Target, copper resistance protein CopZ from Cyanobacteriota: MTATTPLQLNVPDMACQGCADAIAQAVRRHDPDSQLEADLERKTVWLHTSASEAQVAEAIRNAGYSVA

Starting nanobody, numbered sequentially along its chain: QVQLQESGGGLVQPGGSLRLSCAASGFTFPPHSLGWFRQAPGKEREFVAASNRGRGTTNYADSVKGRFTISTDNAKNTVYLQMNSLNSGDTAVYYCAAEEMSISSRGILIYRLYWGQGTQVTVSS

Modelled complex:
Amino acid sequence: MTATTPLQLNVPDMACQGCADAIAQAVRRHDPDSQLEADLERKTVWLHTSASEAQVAEAIRNAGYSVA
Amino acid sequence: QVQLQESGGGLVQPGGSLRLSCAASGFTFPPHSLGWFRQAPGKEREFVAASNRGRGTTNYADSVKGRFTISTDNAKNTVYLQMNSLNSGDTAVYYCAAEEMSISSRGILIYRLYWGQGTQVTVSS
């Protein structure tokens, strides 16, 4: 039983599936076992990961995307 | 059932070359990303290379840039990793990885990563 809630990050410039694909790849380089979901309408990414929110946000920014 | 089957690993001398292959099957549609990770003894699994079908791009870890080349045969759902100028730091179990993207009934993009069983690459003098 887990109490862990997925990390939720806003990525306002995630405009398309290709953006979401790039974000997923960037996160996988840091945590290859992560599970990732994206909502392009709400510009939101959810991650089940052992990484911290700060680590994930940095990975996304290094891929060229803003994290609000 | 999704299956990823690696082949081509083995023992090689420093400076040598190997070509890994990974055949992907059991996907409804071709995976949008195929790639390679590796895990050396006592270390965490690390990214090596990936090819993104949708964007037509390739990405490499800094440690392998210029030495490794990823390629795909989309008709066969197969990804290859050409490894040149191998050194002892490349010794690892190499895992094929395939990323499937699906869309839920609510329009959410769901990313799943599937793994092969791994193939051993050993670089020794």

All structures and effects on binding described here are computed, not measured, and reflect how a structure prediction model judges the interface.

## Trial 1

Problem: The starting nanobody is the first reference. What does E99D+Y111W+L113Y in its CDR3 loop do?

Solution: The modelled interface improves, and this variant becomes the reference. Asp99 keeps the salt bridge to target Arg28, and Tyr113 rests on that arginine. Trp111 gives up tyrosine's backbone hydrogen bonds but still bonds to target Asp21, and extends its packing from Ala20, Ala24 and Leu36 to Glu37 and Ala38. The larger ring may cover this helix-and-strand surface better, though no mutation is isolated.

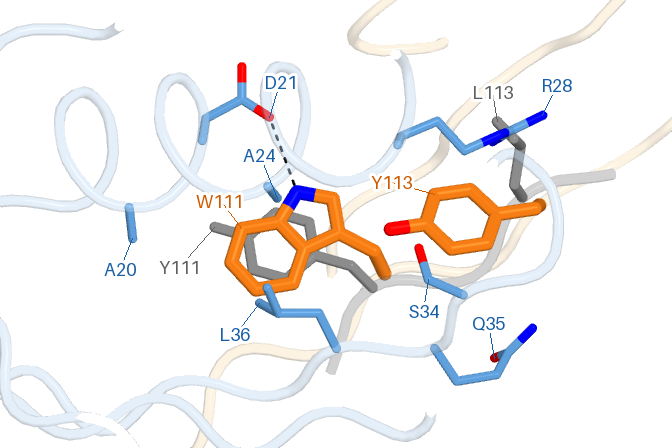
Y111W+L113Y near target Asp21, Arg28 and Leu36, with old side chains gray, new ones orange and target residues blue. Each close-up shows one of several predicted models, with close polar atoms joined by dashes; the text counts only contacts that most of the models share.

## Trial 2

Problem: How does CDR3 respond to two prolines, L109P+I110P?

Solution: The modelled interface deteriorates sharply, and the binder cannot be placed reliably. In the reference, Leu109 makes a backbone hydrogen bond with target Ala38, and Ile110 lies against target Glu37. Proline lacks an amide hydrogen and restricts the backbone, so it probably disrupts this pairing with the target strand.

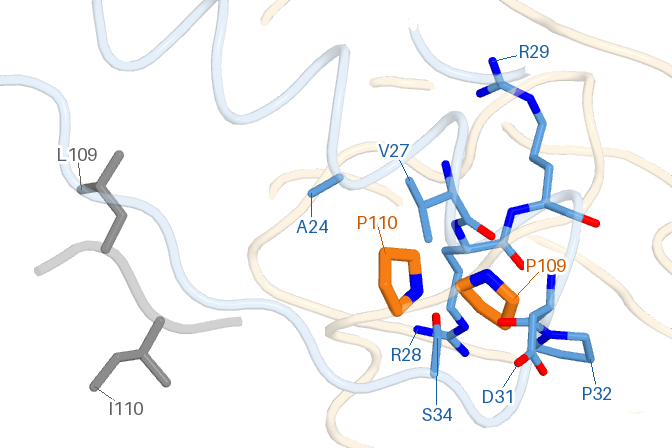
L109P+I110P overlaid on the reference pose, with target Ala24, Arg28 and Pro32.

## Trial 3

Problem: What follows from S102V+I108T, also in CDR3?

Solution: The modelled interface improves, and both mutations carry forward. Ile108 touches target Asp39, whereas Thr108 lies along Glu37, Ala38 and Asp39 and hydrogen-bonds to Glu37. Binder Arg106 gains a salt bridge to the same glutamate. Position 102 has no stable target contact either way, so threonine's hydroxyl is the likelier, though unproven, contributor.

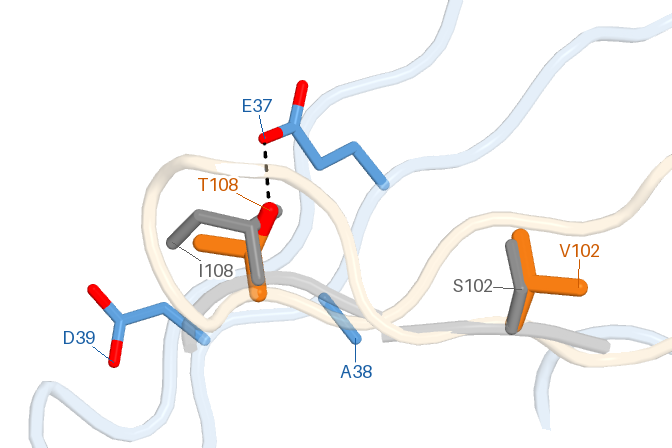
S102V+I108T with target Glu37, Ala38 and Asp39.

## Trial 4

Problem: What happens when M101K adds a positive charge to CDR3?

Solution: The modelled interface deteriorates greatly. Where Met101 leans on target Gln17, lysine hydrogen-bonds to it and forms a salt bridge with Asp21. However, binder Asn52 loses its bond to Asp21, and binder Arg55 and Asn59 lose contacts with the target helix. The new bridge seems to come at CDR2's expense.

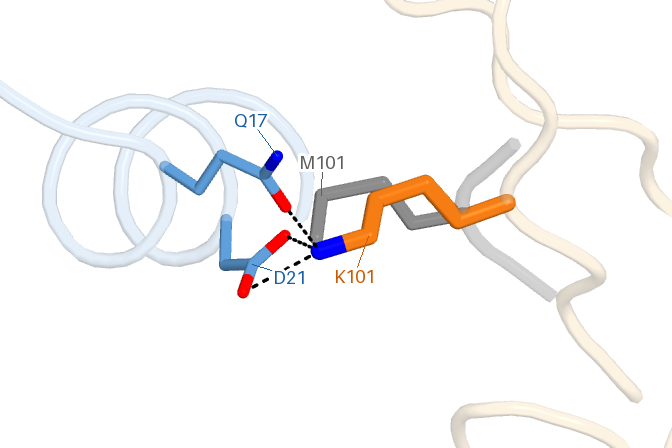
M101K beside target Gln17 and Asp21.

## Trial 5

Problem: How does N59Y+D99N+T108I, spanning CDR2 and CDR3, fare?

Solution: The modelled interface deteriorates severely, leaving no dependable pose. In the current reference, Asn59 touches target Arg29, Asp99 hydrogen-bonds to target Gln25, and Thr108 bonds to target Glu37. Losing the threonine hydroxyl may matter, but the three effects cannot be separated.

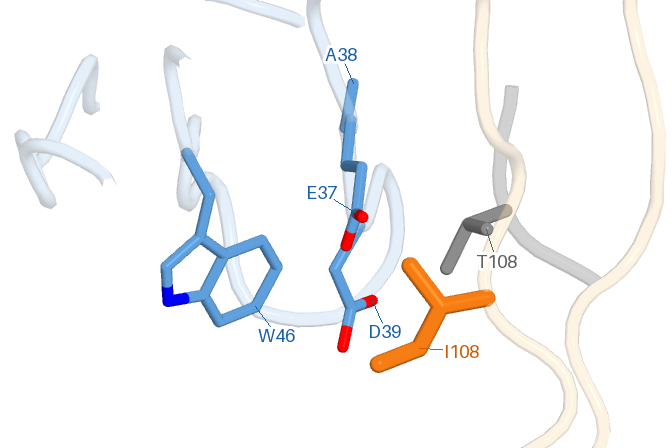
T108I with target Glu37, Ala38, Asp39 and Trp46.

## Trial 6

Problem: What is the effect of H32N in CDR1?

Solution: The modelled interface improves, giving a new reference. Asn32 keeps histidine's hydrogen bond to target Asp21 without pressing against it. Binder Arg55 now forms a salt bridge with Asp21 and reaches target Gly18, while binder Met101 leaves target Gln17. The smaller side chain plausibly makes room for the arginine.

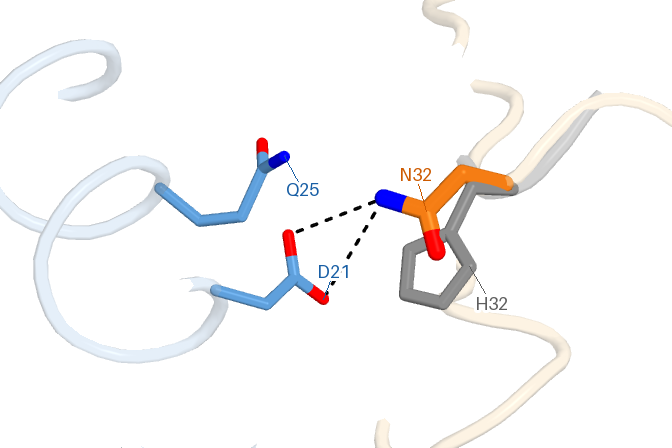
H32N near target Asp21 and Gln25.

## Trial 7

Problem: Y113R exchanges a CDR3 ring for a positive charge. What results?

Solution: The modelled interface deteriorates markedly. Like tyrosine, Arg113 lies against target Arg28, but this now brings like charges together. Despite a new hydrogen bond to the backbone of target Pro32, binder Asn32 and Asn52 lose their bonds to target Asp21. Repulsion may be shifting the binder.

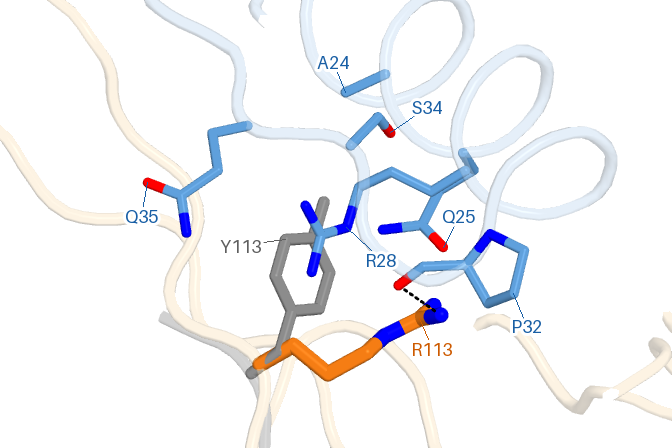
Y113R with target Gln25, Arg28 and Pro32.

## Trial 8

Problem: How does W111Y+Y113R compare with the reference?

Solution: The modelled interface deteriorates by a wide margin. Tyr111 recovers hydrogen bonds to the target backbone at Asp21 and Leu36 but lacks tryptophan's contact with Ala38. Arg113 again sits beside target Arg28. Since Y113R alone causes a large setback, this says little about tyrosine itself.

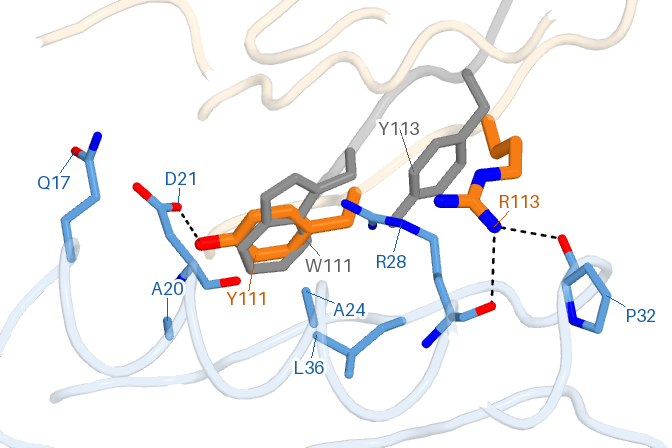
W111Y+Y113R with target Asp21, Arg28 and Leu36.

## Trial 9

Problem: What does the single CDR3 mutation W111R do?

Solution: The modelled interface deteriorates drastically, and no reliable placement emerges. Arginine could in principle pair with target Asp21, but Trp111 also covers the target's nonpolar Ala20, Ala24, Leu36 and Ala38. A flexible, charged chain is probably a poor substitute for a broad ring there.

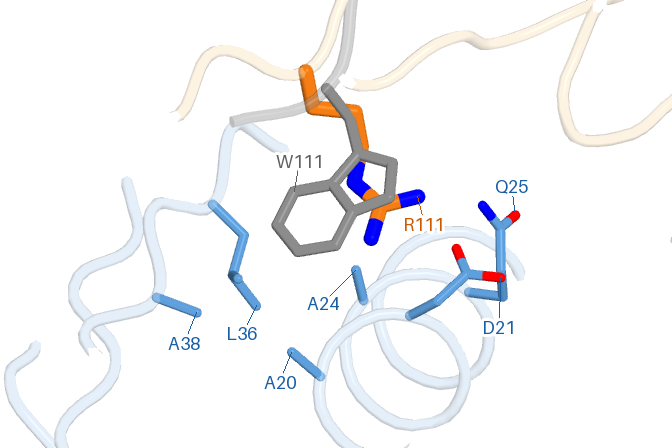
W111R overlaid on the reference pose, with target Ala20, Asp21, Ala24 and Leu36.

## Trial 10

Problem: What comes of R55Y+N59G+Y113W across CDR2 and CDR3?

Solution: The modelled interface deteriorates. Tyr55 still meets the target helix but cannot make arginine's salt bridge to Asp21, and Gly59 only grazes target Arg29. Trp113 keeps target Arg28 and adds Gln25. The CDR2 losses may outweigh that extra contact.

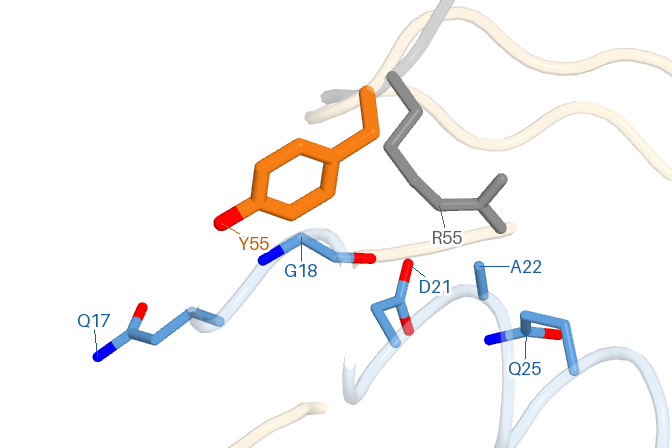
R55Y near target Gln17, Gly18 and Asp21.

## Trial 11

Problem: How does N32P+I103Y+W111F, in CDR1 and CDR3, turn out?

Solution: The modelled interface deteriorates substantially. Tyr103 gains a hydrogen bond to target Gln17, which isoleucine hardly reaches. But neither the binder's new proline nor Phe111 can donate a hydrogen bond to target Asp21, and binder Arg55 loses its salt bridge too. Stripping that aspartate of partners is a likely cause.

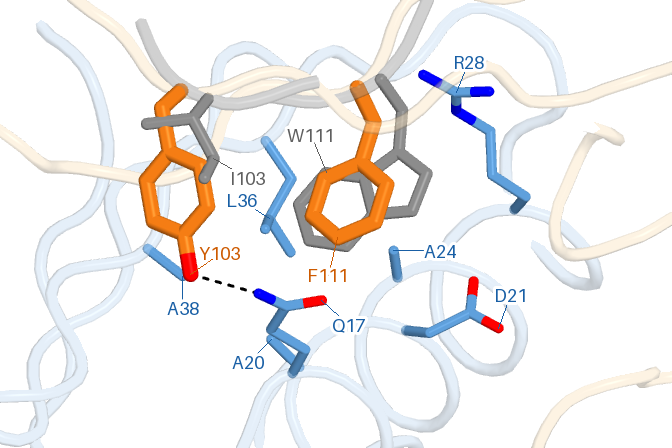
I103Y+W111F with target Gln17, Asp21 and Leu36.

## Trial 12

Problem: What happens with S104K+L109H+I110K in CDR3?

Solution: The modelled interface deteriorates steeply. The local contacts do not explain it: His109 and Lys110 keep their predecessors' partners, and Lys104 adds a salt bridge to target Glu37. The cost may lie farther away, where binder Asn32 and Arg55 let go of target Asp21.

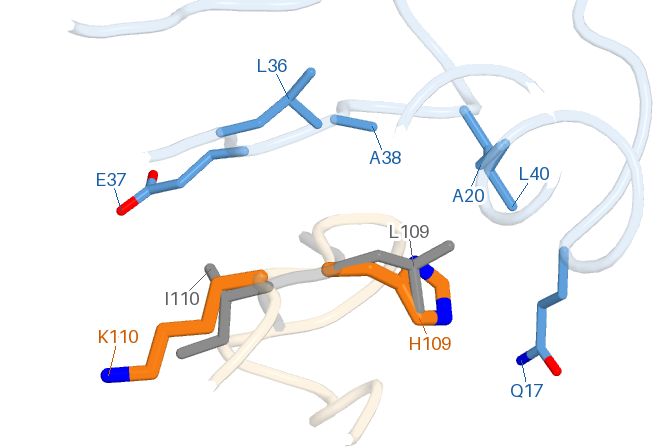
L109H+I110K with target Gln17, Glu37, Ala38 and Leu40.

## Trial 13

Problem: Where does the CDR3 combination D99R+S104Q+Y113L lead?

Solution: The modelled interface deteriorates heavily, with no trustworthy pose. Asp99 sits near the like-charged target Asp21, so reversing its charge looks reasonable, yet it also hydrogen-bonds to target Gln25. A bulky arginine may not fit there, and Leu113 removes the ring from target Arg28. No single cause can be assigned.

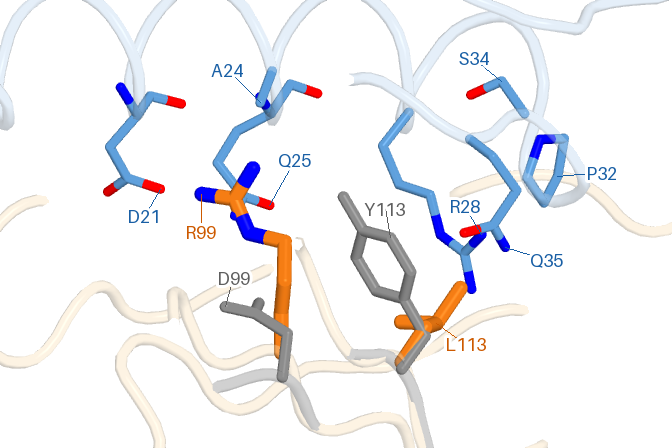
D99R+Y113L overlaid on the reference pose, with target Asp21, Gln25 and Arg28.

## Trial 14

Problem: What does Y113P do on its own?

Solution: The modelled interface deteriorates. Proline still touches target Arg28, and binder Asp99 regains its salt bridge there, but binder Asn32 loses its hydrogen bond to target Asp21 and binder Arg55 packs less closely. Losing the flat ring, or stiffening the backbone, may alter how the binder sits.

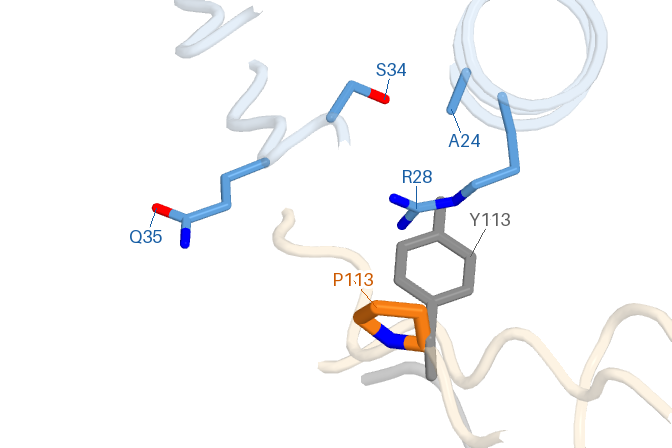
Y113P near target Ala24, Arg28 and Gln35.

## Trial 15

Problem: How does R55K+S104H, in CDR2 and CDR3, perform?

Solution: The modelled interface deteriorates strongly, and the pose becomes uncertain. Ser104 scarcely meets target Glu37, whereas Arg55 covers target Gly18, Asp21 and Ala22. Lysine keeps the charge but lacks arginine's flat, multiply hydrogen-bonding tip. That may be the problem, although His104 cannot be excluded.

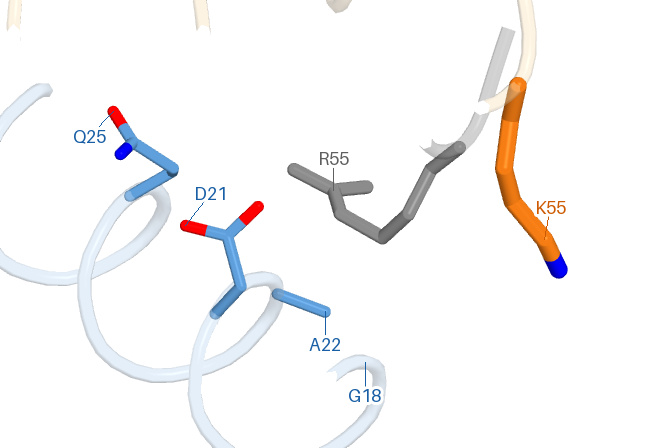
R55K overlaid on the reference pose, with target Gly18, Asp21 and Ala22.

## Trial 16

Problem: What do two asparagines, R55N+T108N, change?

Solution: The modelled interface deteriorates. Asn108 reproduces threonine's contacts, including the hydrogen bond to target Glu37. The short, neutral Asn55 makes no lasting target contact, so the missing arginine is the more probable explanation.

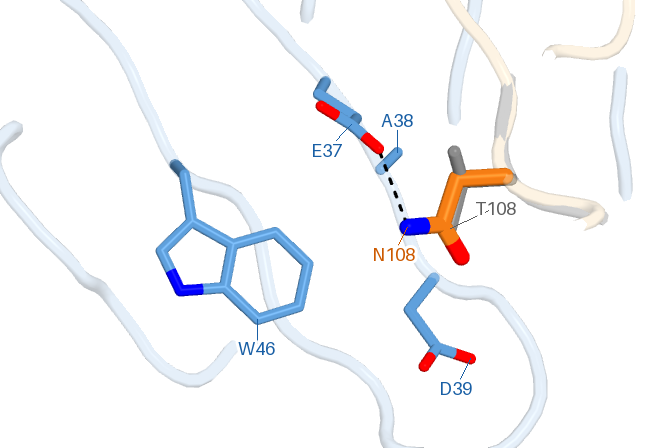
T108N with target Glu37, Ala38, Asp39 and Trp46.

## Trial 17

Problem: What is the outcome of T108N+Y113E in CDR3?

Solution: The modelled interface deteriorates sharply, and the model finds no convincing pose. Glutamate might be expected to pair with target Arg28, but it lacks tyrosine's packing surface. Because Asn108 keeps its contacts in the previous trial, suspicion falls on Glu113, without proof.

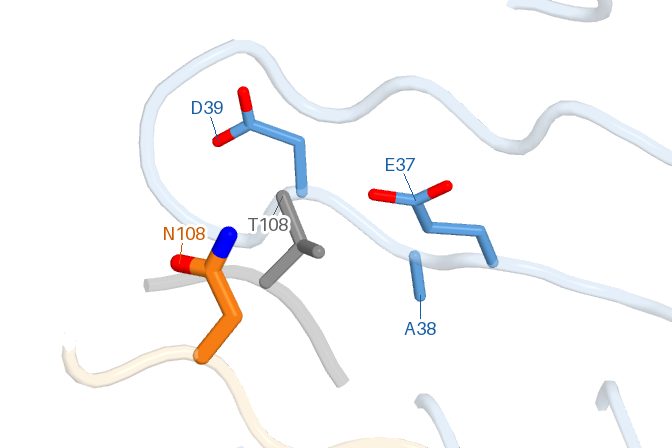
T108N overlaid on the reference pose, with target Glu37, Ala38 and Asp39.

## What the predictions favor

The best design is the reference from trial 6, carrying H32N+E99D+S102V+I108T+Y111W+L113Y. Its modelled interface improves greatly on that of the starting nanobody.

Final sequence: QVQLQESGGGLVQPGGSLRLSCAASGFTFPPNSLGWFRQAPGKEREFVAASNRGRGTTNYADSVKGRFTISTDNAKNTVYLQMNSLNSGDTAVYYCAADEMVISSRGTLIWRYYWGQGTQVTVSS

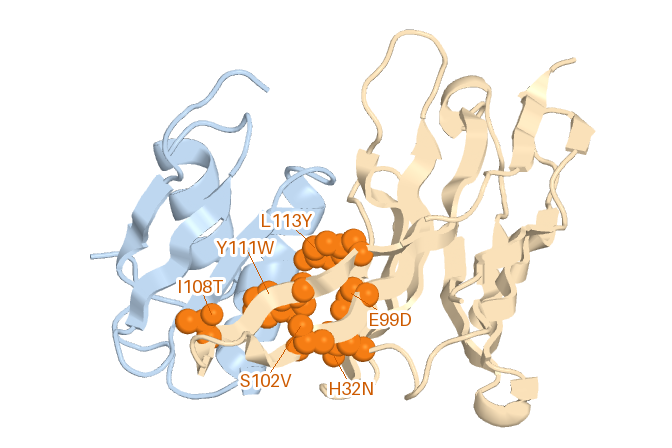
The final complex, with the target pale blue, the binder pale orange and side chains that differ from the start as orange spheres.

On the target helix, the predictions favor surrounding Asp21 with hydrogen-bond donors: the binder's compact Asn32 and Asn52, its salt-bridging Arg55, and Trp111, whose broad ring also covers the neighboring nonpolar patch. Against target Arg28 they favor a neutral aromatic residue, Tyr113. Binder framework residues Phe37, Phe47 and Trp115 cover target Arg29 and Pro32, though no trial tests them.

Along the target strand, they favor a small polar side chain at binder position 108, Arg106 paired with target Glu37, and a backbone at 109 free to bond with target Ala38.

They argue against prolines at binder positions 109 and 110 together or at 113, lysine at 101, and arginine at 111 or 113. Above all, they disfavor gaining a salt bridge at the cost of the existing network around target Asp21.